User: A binder for the TlpA family protein disulfide reductase from a Geodermatophilaceae bacterium has to cover a site built largely of loops, where nonpolar side chains lie among charges and backbone polar groups. How does it satisfy all three?

The target is: MRGALLVLGVLLAVQGCATSSQTEAAPPSESPAAVDLRMDACPAADGPAGDGDVLPELSFPCLAGSGDLTLGTAPGVPTVLNLWAPWCEPCRDELPLFDQLHTEAGEVVGVLGLVEKDTLASSLSYVSDAGLTFPSALDETGELLEDQGINGLPVTFFLRADGSIAHREIGPIHSYEELRGLVAQHLGVTVP

The starting minibinder, 83 residues long, is: GERLEFTEEELRVAMIVLSDPYLMDYLSPAEREVGRALAEYLKEEYGLDAEEYKAEHYFVMSMEEYIRRFREILRRFVEWAAE

Folding the sequences together gives this model.
Amino acid sequence: MRGALLVLGVLLAVQGCATSSQTEAAPPSESPAAVDLRMDACPAADGPAGDGDVLPELSFPCLAGSGDLTLGTAPGVPTVLNLWAPWCEPCRDELPLFDQLHTEAGEVVGVLGLVEKDTLASSLSYVSDAGLTFPSALDETGELLEDQGINGLPVTFFLRADGSIAHREIGPIHSYEELRGLVAQHLGVTVP
Amino acid sequence: GERLEFTEEELRVAMIVLSDPYLMDYLSPAEREVGRALAEYLKEEYGLDAEEYKAEHYFVMSMEEYIRRFREILRRFVEWAAE
């Protein structure tokens, strides 16, 4: 028998540990900031989006505070929108770069996250444990992914102040120097 | 003996979960023990080393779907080994 000793233990564990996927949907009724969040609230839109290639008009609940992040609007400042998820290792690996950008340059370039295809409870738990400061919202069902035909994470949108898309970066960004370079190249902002 | 065959997608799911401590933490201790046996099997029979594996991106699914698919892979591995 191939691997017989470990196989017997597995049979019991797999069958006995069948996970119920019927956990209650994360309740939006939890008081905002009831968890120890370091995350900033989502910014308000500056107005309607300009002309050109823009994101769809979709709204997603922010993880911090009680408001929504509304896409398809003008952020009023060049903005980086990072699509990520707690279950995505390359996403997790790059999050500190976006957190650094938010901390060091948030007054001249906006930094936003959109959590893809996870629950509110899982998302709040992760952002709390990781201590993320840049604002993020939740796209629990992956509606933006469907609209944009996105099949893999991470993806980063580089948005002009009027909300038009300057660039889509597919896959992880591997260094702060690379992130700063992309911001300069596509949004015209020099980050020190 | 006869080799258990996996599809390309099954191999990707298995390697992603086995290489990612975050995903592995969602498994029971007994499931992790079988996962270690599966990791040794993939290393020996496919030359795939979960300790060296690093995906550049994850194809879109959810936490529940990664774990569900991985559990099916574990079940197939257990059934094969019990023959």
């Amino acid at each position: 028998m191939r691997g017989a000793l470990l196989v017997l233990g597995v049979l019991l564990a797999v069958q006995g540990c069948a996970t119920s996927s019927q956990t209650e949907a994360a309740p939006p009724s939890e008081s905002p900031a009831a968890v120890d969040l370091r995350m900033d609230a989502c910014p308000a839109a500056d107005g309607p989006a300009g002309d050109g290639d823009v994101l769809p008009e979709l709204s997603f609940p922010c993880l911090a505070g009680s408001g929504d992040l509304t896409l398809g609007t003008a952020p009023g400042v060049p903005t980086v929108l990072n699509l990520w998820a707690p279950w995505c290792e390359p996403c997790r690996d790059e999050l500190p770069l976006f957190d650094q950008l938010h901390t060091e340059a948030g007054e001249v370039v906006g930094v936003l996250g959109l959590v893809e295809k996870d629950t509110l409870a899982s998302s709040l738990s992760y952002v709390s444990d990781a201590g993320l400061t840049f604002p993020s919202a939740l796209d629990e069902t992956g509606e933006l992914l469907e609209d944009q035909g996105i099949n893999g994470l991470p993806v980063t949108f580089f948005l002009r102040a009027d909300g038009s898309i300057a660039h889509r970066e597919i896959g992880p960004i591997h260094s702060y120097e690379e992130l700063r370079g992309l911001v300069a190249q596509h949004l015209g902002v020099t980050v020190p | 003996g006869e080799r258990l065959e996996f599809t390309e997608e099954e191999l990707r799911v298995a390697m992603i979960v086995l290489s990612d401590p975050y995903l592995m933490d969602y498994l029971s201790p007994a499931e992790r023990e079988v996962g270690r046996a599966l990791a040794e099997y993939l290393k020996e029979e496919y030359g795939l080393d979960a300790e060296e594996y690093k995906a550049e991106h994850y194809f879109v699914m959810s936490m529940e779907e990664y774990i569900r698919r991985f559990r099916e892979i574990l079940r197939r591995f257990v059934e094969w080994a019990a023959e």

Expert: It has to bury nonpolar surface without leaving polar groups short of partners. Every structure and outcome here comes from computation, not from experiment. Each trial compares one substitution in the binder with the parent, meaning the best design so far.

User: What does Y66A do, in helix 4?

Expert: It is expected to reduce affinity sharply. Y66 rests against the target's W87, and the alanine variant cannot be placed reliably on the target. A methyl group probably cannot cover the indole as an aromatic ring does. The start remains the parent.

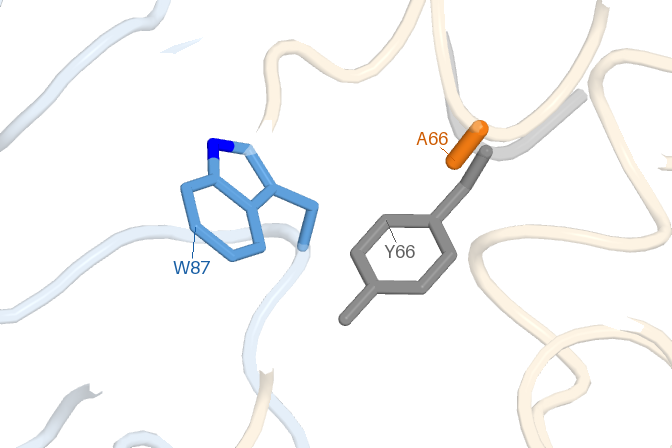
Y66A beside target W87, with the old side chain in gray, the new one in orange and the target's residues in blue. These views use one predicted model apiece and draw its polar contacts as dashes; the description keeps to bonds found in a majority of the models.

User: And the loop substitution E56V?

Expert: The prediction is reduced affinity, so E56 stays. Glutamate hydrogen bonds to the target's H174, which a valine side chain cannot do. That loss is a plausible cause, though the variant's binding geometry is too uncertain to confirm it.

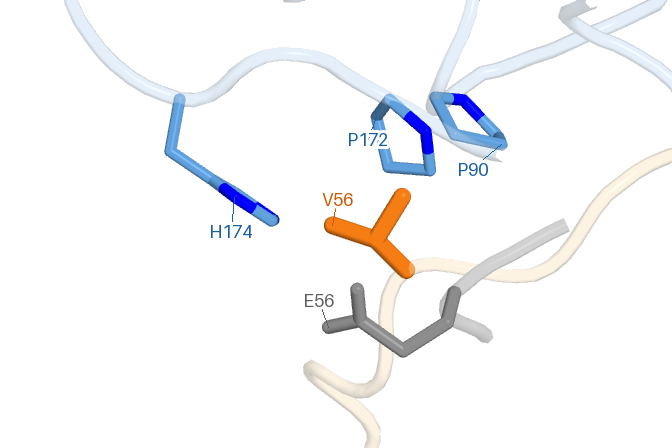
E56V laid onto the parent's pose, with target P90, P172 and H174.

User: What about A82L, in helix 4?

Expert: This too is expected to reduce affinity and is set aside. A82 has no consistent partner on the target, and the leucine variant has no dependable pose, so the contacts do not explain the result.

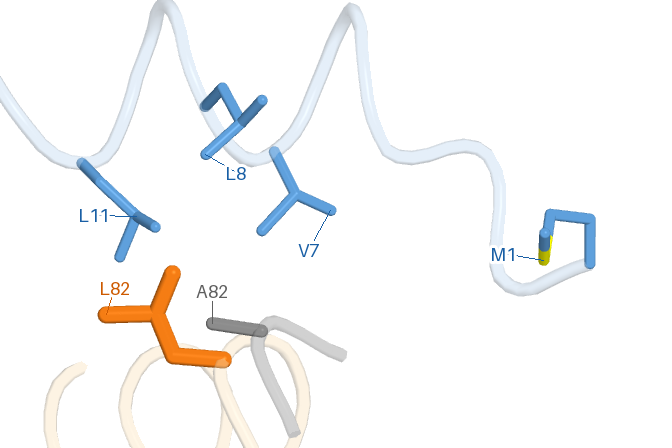
A82L with target M1, V7, L8 and L11.

User: How does M63L fare, in the same helix?

Expert: It is expected to enhance affinity greatly. Both methionine and leucine lie against the target's W87, so the partner is unchanged. Leucine is branched and less flexible, and may fit the indole more snugly while giving up less freedom on binding. This variant becomes the parent.

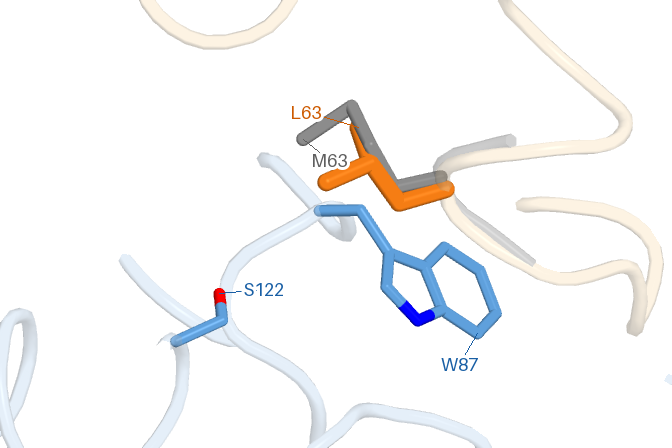
M63L with target W87 and S122.

User: What happens with E31M, in helix 3?

Expert: Predicted affinity is about the same. E31 only grazes the target's A13, whereas methionine settles against its V14. This nonpolar contact outside the main site apparently adds little, and the parent keeps E31.

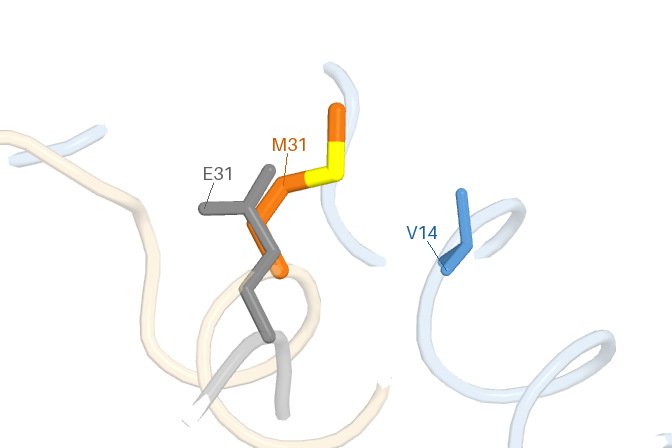
E31M with target V14.

User: And W80Y, in helix 4?

Expert: Little change in affinity is expected. W80 leans on the target's R2, while tyrosine finds no lasting contact, and the binder's A30 also leaves the target's A13. Neither contact seems to contribute much. The parent is unchanged.

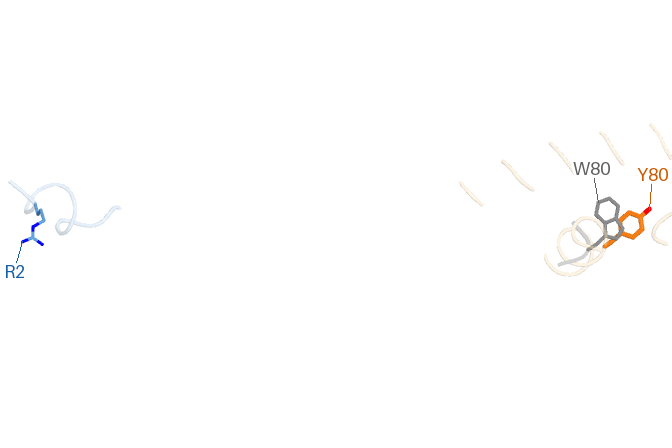
W80Y with target R2.

User: What does Y22V do, in helix 2?

Expert: A large reduction in affinity is expected, so it is dropped. Y22 spans the target's P86, W87 and R92, but valine reaches only R92. The short side chain probably leaves the proline and tryptophan rings less well covered.

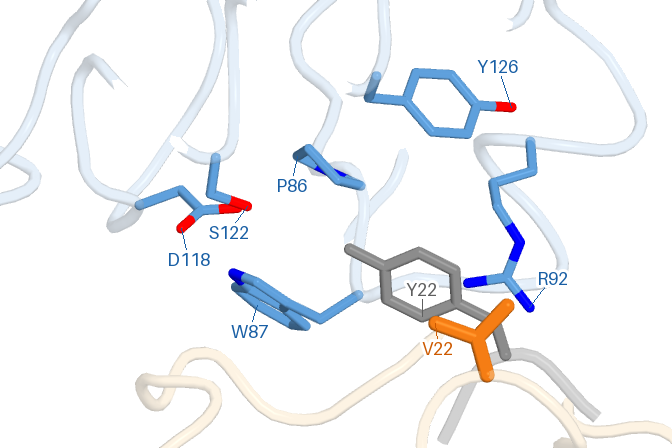
Y22V among target residues including P86, W87 and R92.

User: What about Y22F at that position?

Expert: It is expected to reduce affinity, though less severely than valine. Phenylalanine keeps all three partners, but the binder shifts, and its A30, V34 and V78 lose the target's A13, V10 and L11, respectively. The two trials suggest that the ring supplies packing and the hydroxyl adds something further, although no hydrogen bond is identified for it. Y22 stays.

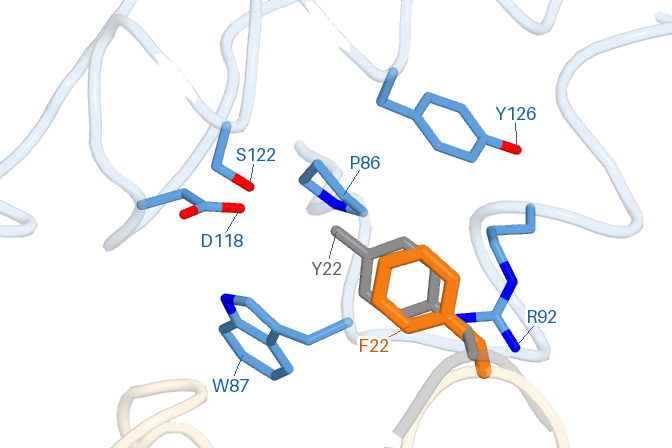
Y22F among target residues including P86, W87, R92 and Y126.

User: And E2W, near the binder's N terminus?

Expert: Affinity is predicted to be reduced. E2 makes a backbone hydrogen bond with the target's R2, and tryptophan holds no steady contact. A backbone bond need not depend on the side chain, so the bulky indole may act indirectly by repositioning this loop. The parent retains E2.

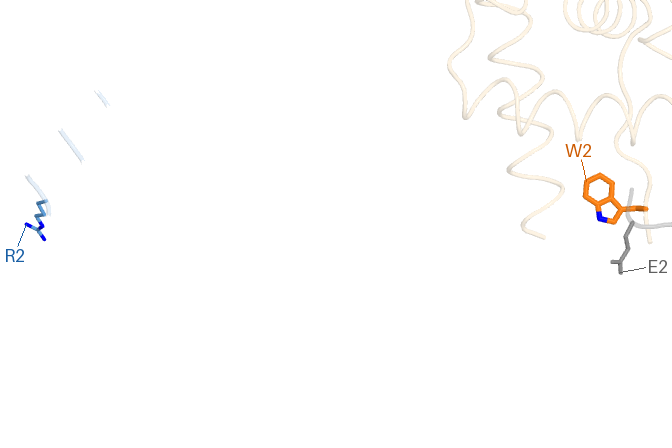
E2W with target R2.

User: How does the loop substitution D20G turn out?

Expert: It is expected to reduce affinity substantially. D20 forms a salt bridge with the target's R92, despite sitting near the like charge of its E89. With glycine the pose moves, and the residue merely brushes the target's G149 and N151. The binder's Y22 also loses R92, and its A30 and V34 lose their packing. The salt bridge probably helps orient the binder, though glycine's flexibility could contribute as well. D20 is kept.

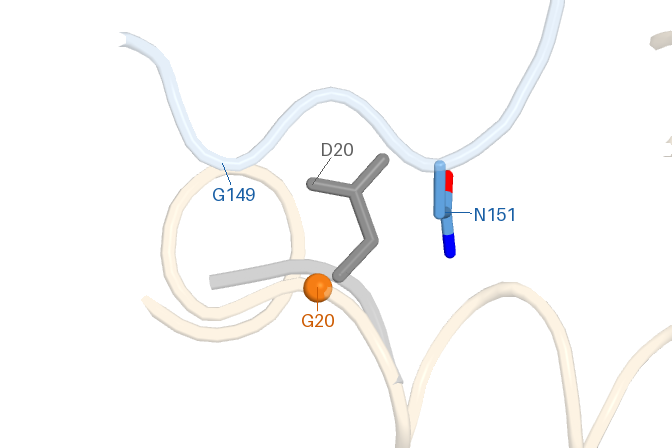
D20G with the parent laid onto the new pose, showing target G149 and N151.

User: What about H57T, also in a loop?

Expert: Enhanced affinity is expected. H57 sits against the target's G171 and hydrogen bonds to its backbone, whereas threonine packs against its L153. The pose shifts, and the binder's A30, V34 and V78 release the target's N-terminal stretch. Nonpolar contact with L153 may outweigh the lost bond, but the shift makes that hard to isolate. T57 joins L63 in the parent.

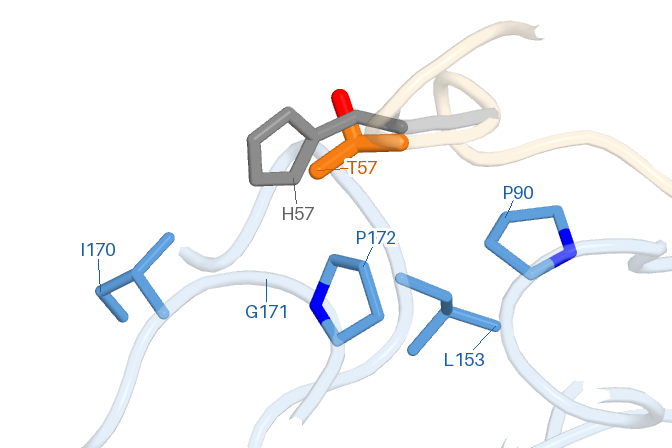
H57T with target P90, L153, I170, G171 and P172.

User: And Y58A, next along that loop?

Expert: This is expected to reduce affinity steeply and is not carried forward. Y58 lies across the target's W87, C88, E89 and P90, and pairs backbone to backbone with its L153. Alanine keeps that hydrogen bond and still touches C88 and P90, but loses W87 and E89. The backbone bond apparently cannot make up for the missing side chain.

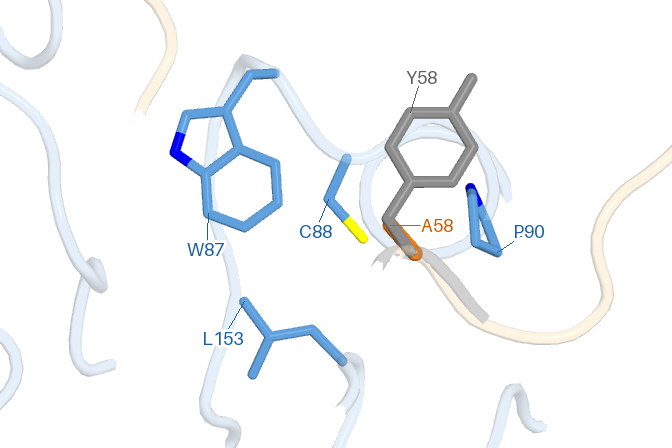
Y58A with the parent laid onto the new pose, showing target W87, C88, P90 and L153.

User: How does Y58F compare with the parent?

Expert: Predicted affinity is again greatly reduced. Phenylalanine preserves the same packing partners and the backbone bond, while elsewhere the binder's Y22 loses contact with the target's Y126. The hydroxyl of Y58 therefore seems important, for a reason its own contacts do not reveal. Tyrosine stays.

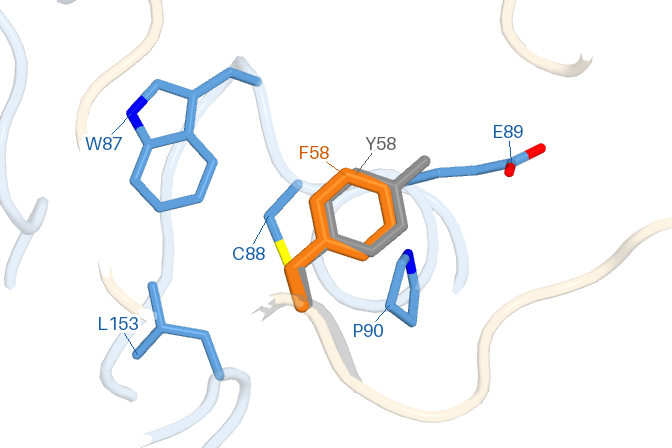
Y58F with target W87, C88, E89, P90 and L153.

User: What does S62D do, just before helix 4?

Expert: It is expected to reduce affinity. S62 lightly touches the target's W87 and K117, while aspartate presses against K117 alone, with no salt bridge evident. The binder's V60 gains the target's I150, but Y22 loses Y126. Partly burying a carboxylate may cost more than the new packing returns, and the parent keeps serine.

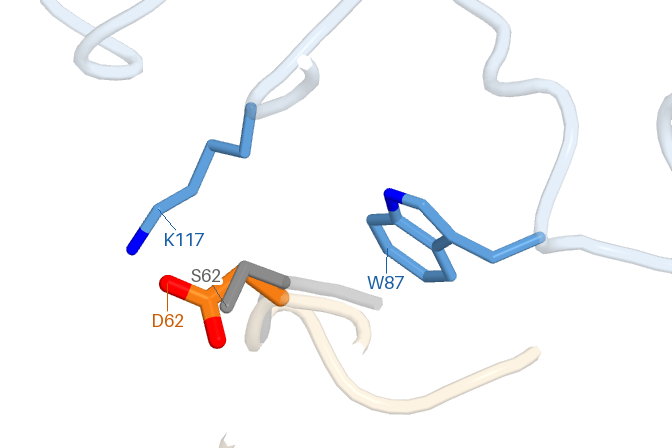
S62D with target W87 and K117.

User: And the loop substitution A55L?

Expert: Affinity is expected to hold roughly steady. Alanine and leucine both just skim the target's P90, so the extra carbons seem to find little to cover. A55 remains.

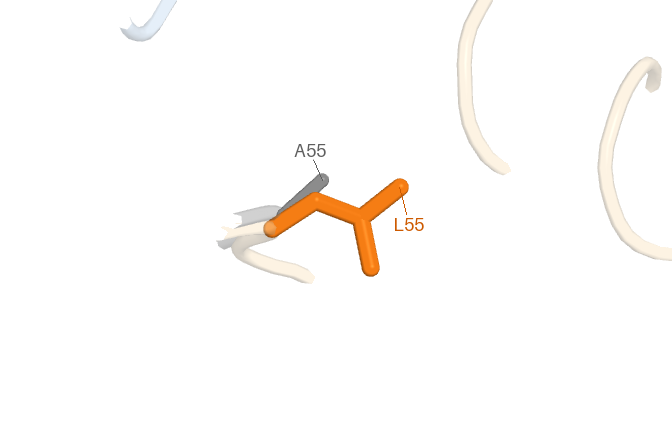
A55L, with no target residue close enough to be drawn.

User: What about S62V?

Expert: A marked reduction in affinity is predicted. Valine trades serine's light contacts with the target's W87 and K117 for closer packing on K117. Meanwhile the binder's Y22 loses Y126, and its L23 loses W87. Since a charged and a nonpolar replacement both fare worse, size may be the shared problem, with valine's branching more disruptive. S62 stays.

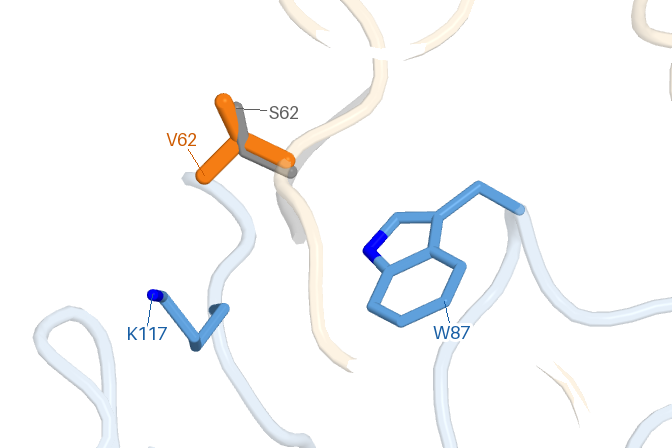
S62V with target W87 and K117.

User: How does T57M fare?

Expert: It is expected to enhance affinity. Threonine packs only against the target's L153, while methionine reaches G152, L153, I170 and G171. The binder's E56 also regains its hydrogen bond to the target's H174. The progression from histidine to threonine to methionine suggests that this patch rewards nonpolar packing around L153, which a long, flexible side chain can extend. M57 is carried forward.

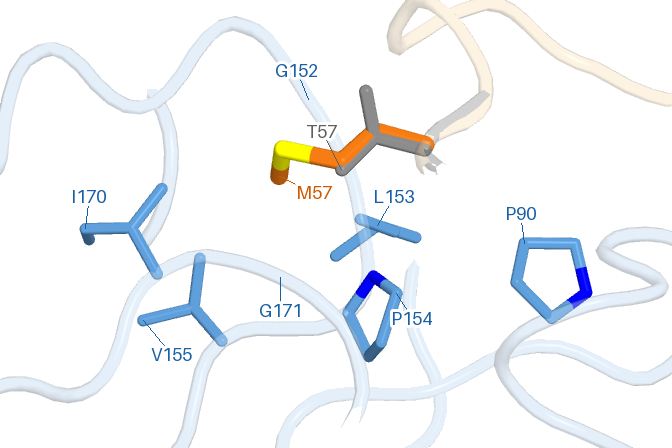
T57M with the parent laid onto the new pose, among target residues including G152, L153, I170 and G171.

User: Which design ranks best overall?

Expert: The one carrying M63L and H57M relative to the start. Its modelled interface is confident, and its predicted affinity is far higher than the start's.

Its sequence is: GERLEFTEEELRVAMIVLSDPYLMDYLSPAEREVGRALAEYLKEEYGLDAEEYKAEMYFVMSLEEYIRRFREILRRFVEWAAE

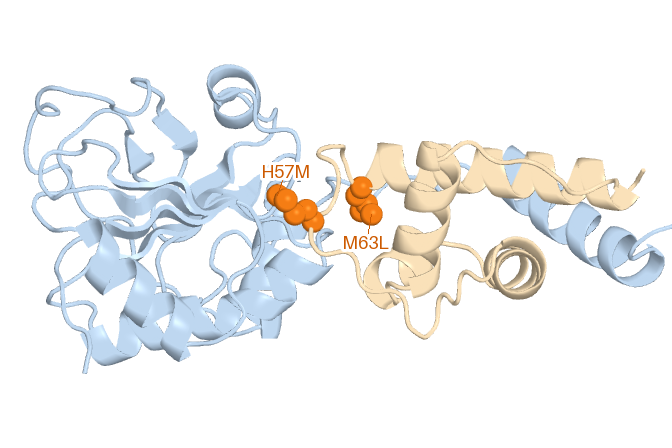
The whole final complex, with the target in pale blue, the binder in pale orange and the side chains that differ from the start as orange spheres.

User: So what does this target want from a binder?

Expert: The predictions favor surrounding the target's W87 with the binder's Y22, L23, Y58, L63 and Y66. Tyrosine outranks phenylalanine at 22 and 58, and leucine outranks methionine at 63. They also favor a long nonpolar side chain at 57, in a loop whose Y58 and V60 form backbone hydrogen bonds with the target's L153 and N151.

Around this core, the binder's D20 pairs with the target's R92, E56 with H174, and K54 with E89 and D93. The roles of L23, K54 and V60 rest on modelled contacts alone.

The predictions disfavor trimming the interface tyrosines, removing the acids at 20 and 56, enlarging S62, or placing tryptophan at 2 or leucine at 82. Extra nonpolar bulk at 31 or 55 brings no expected gain.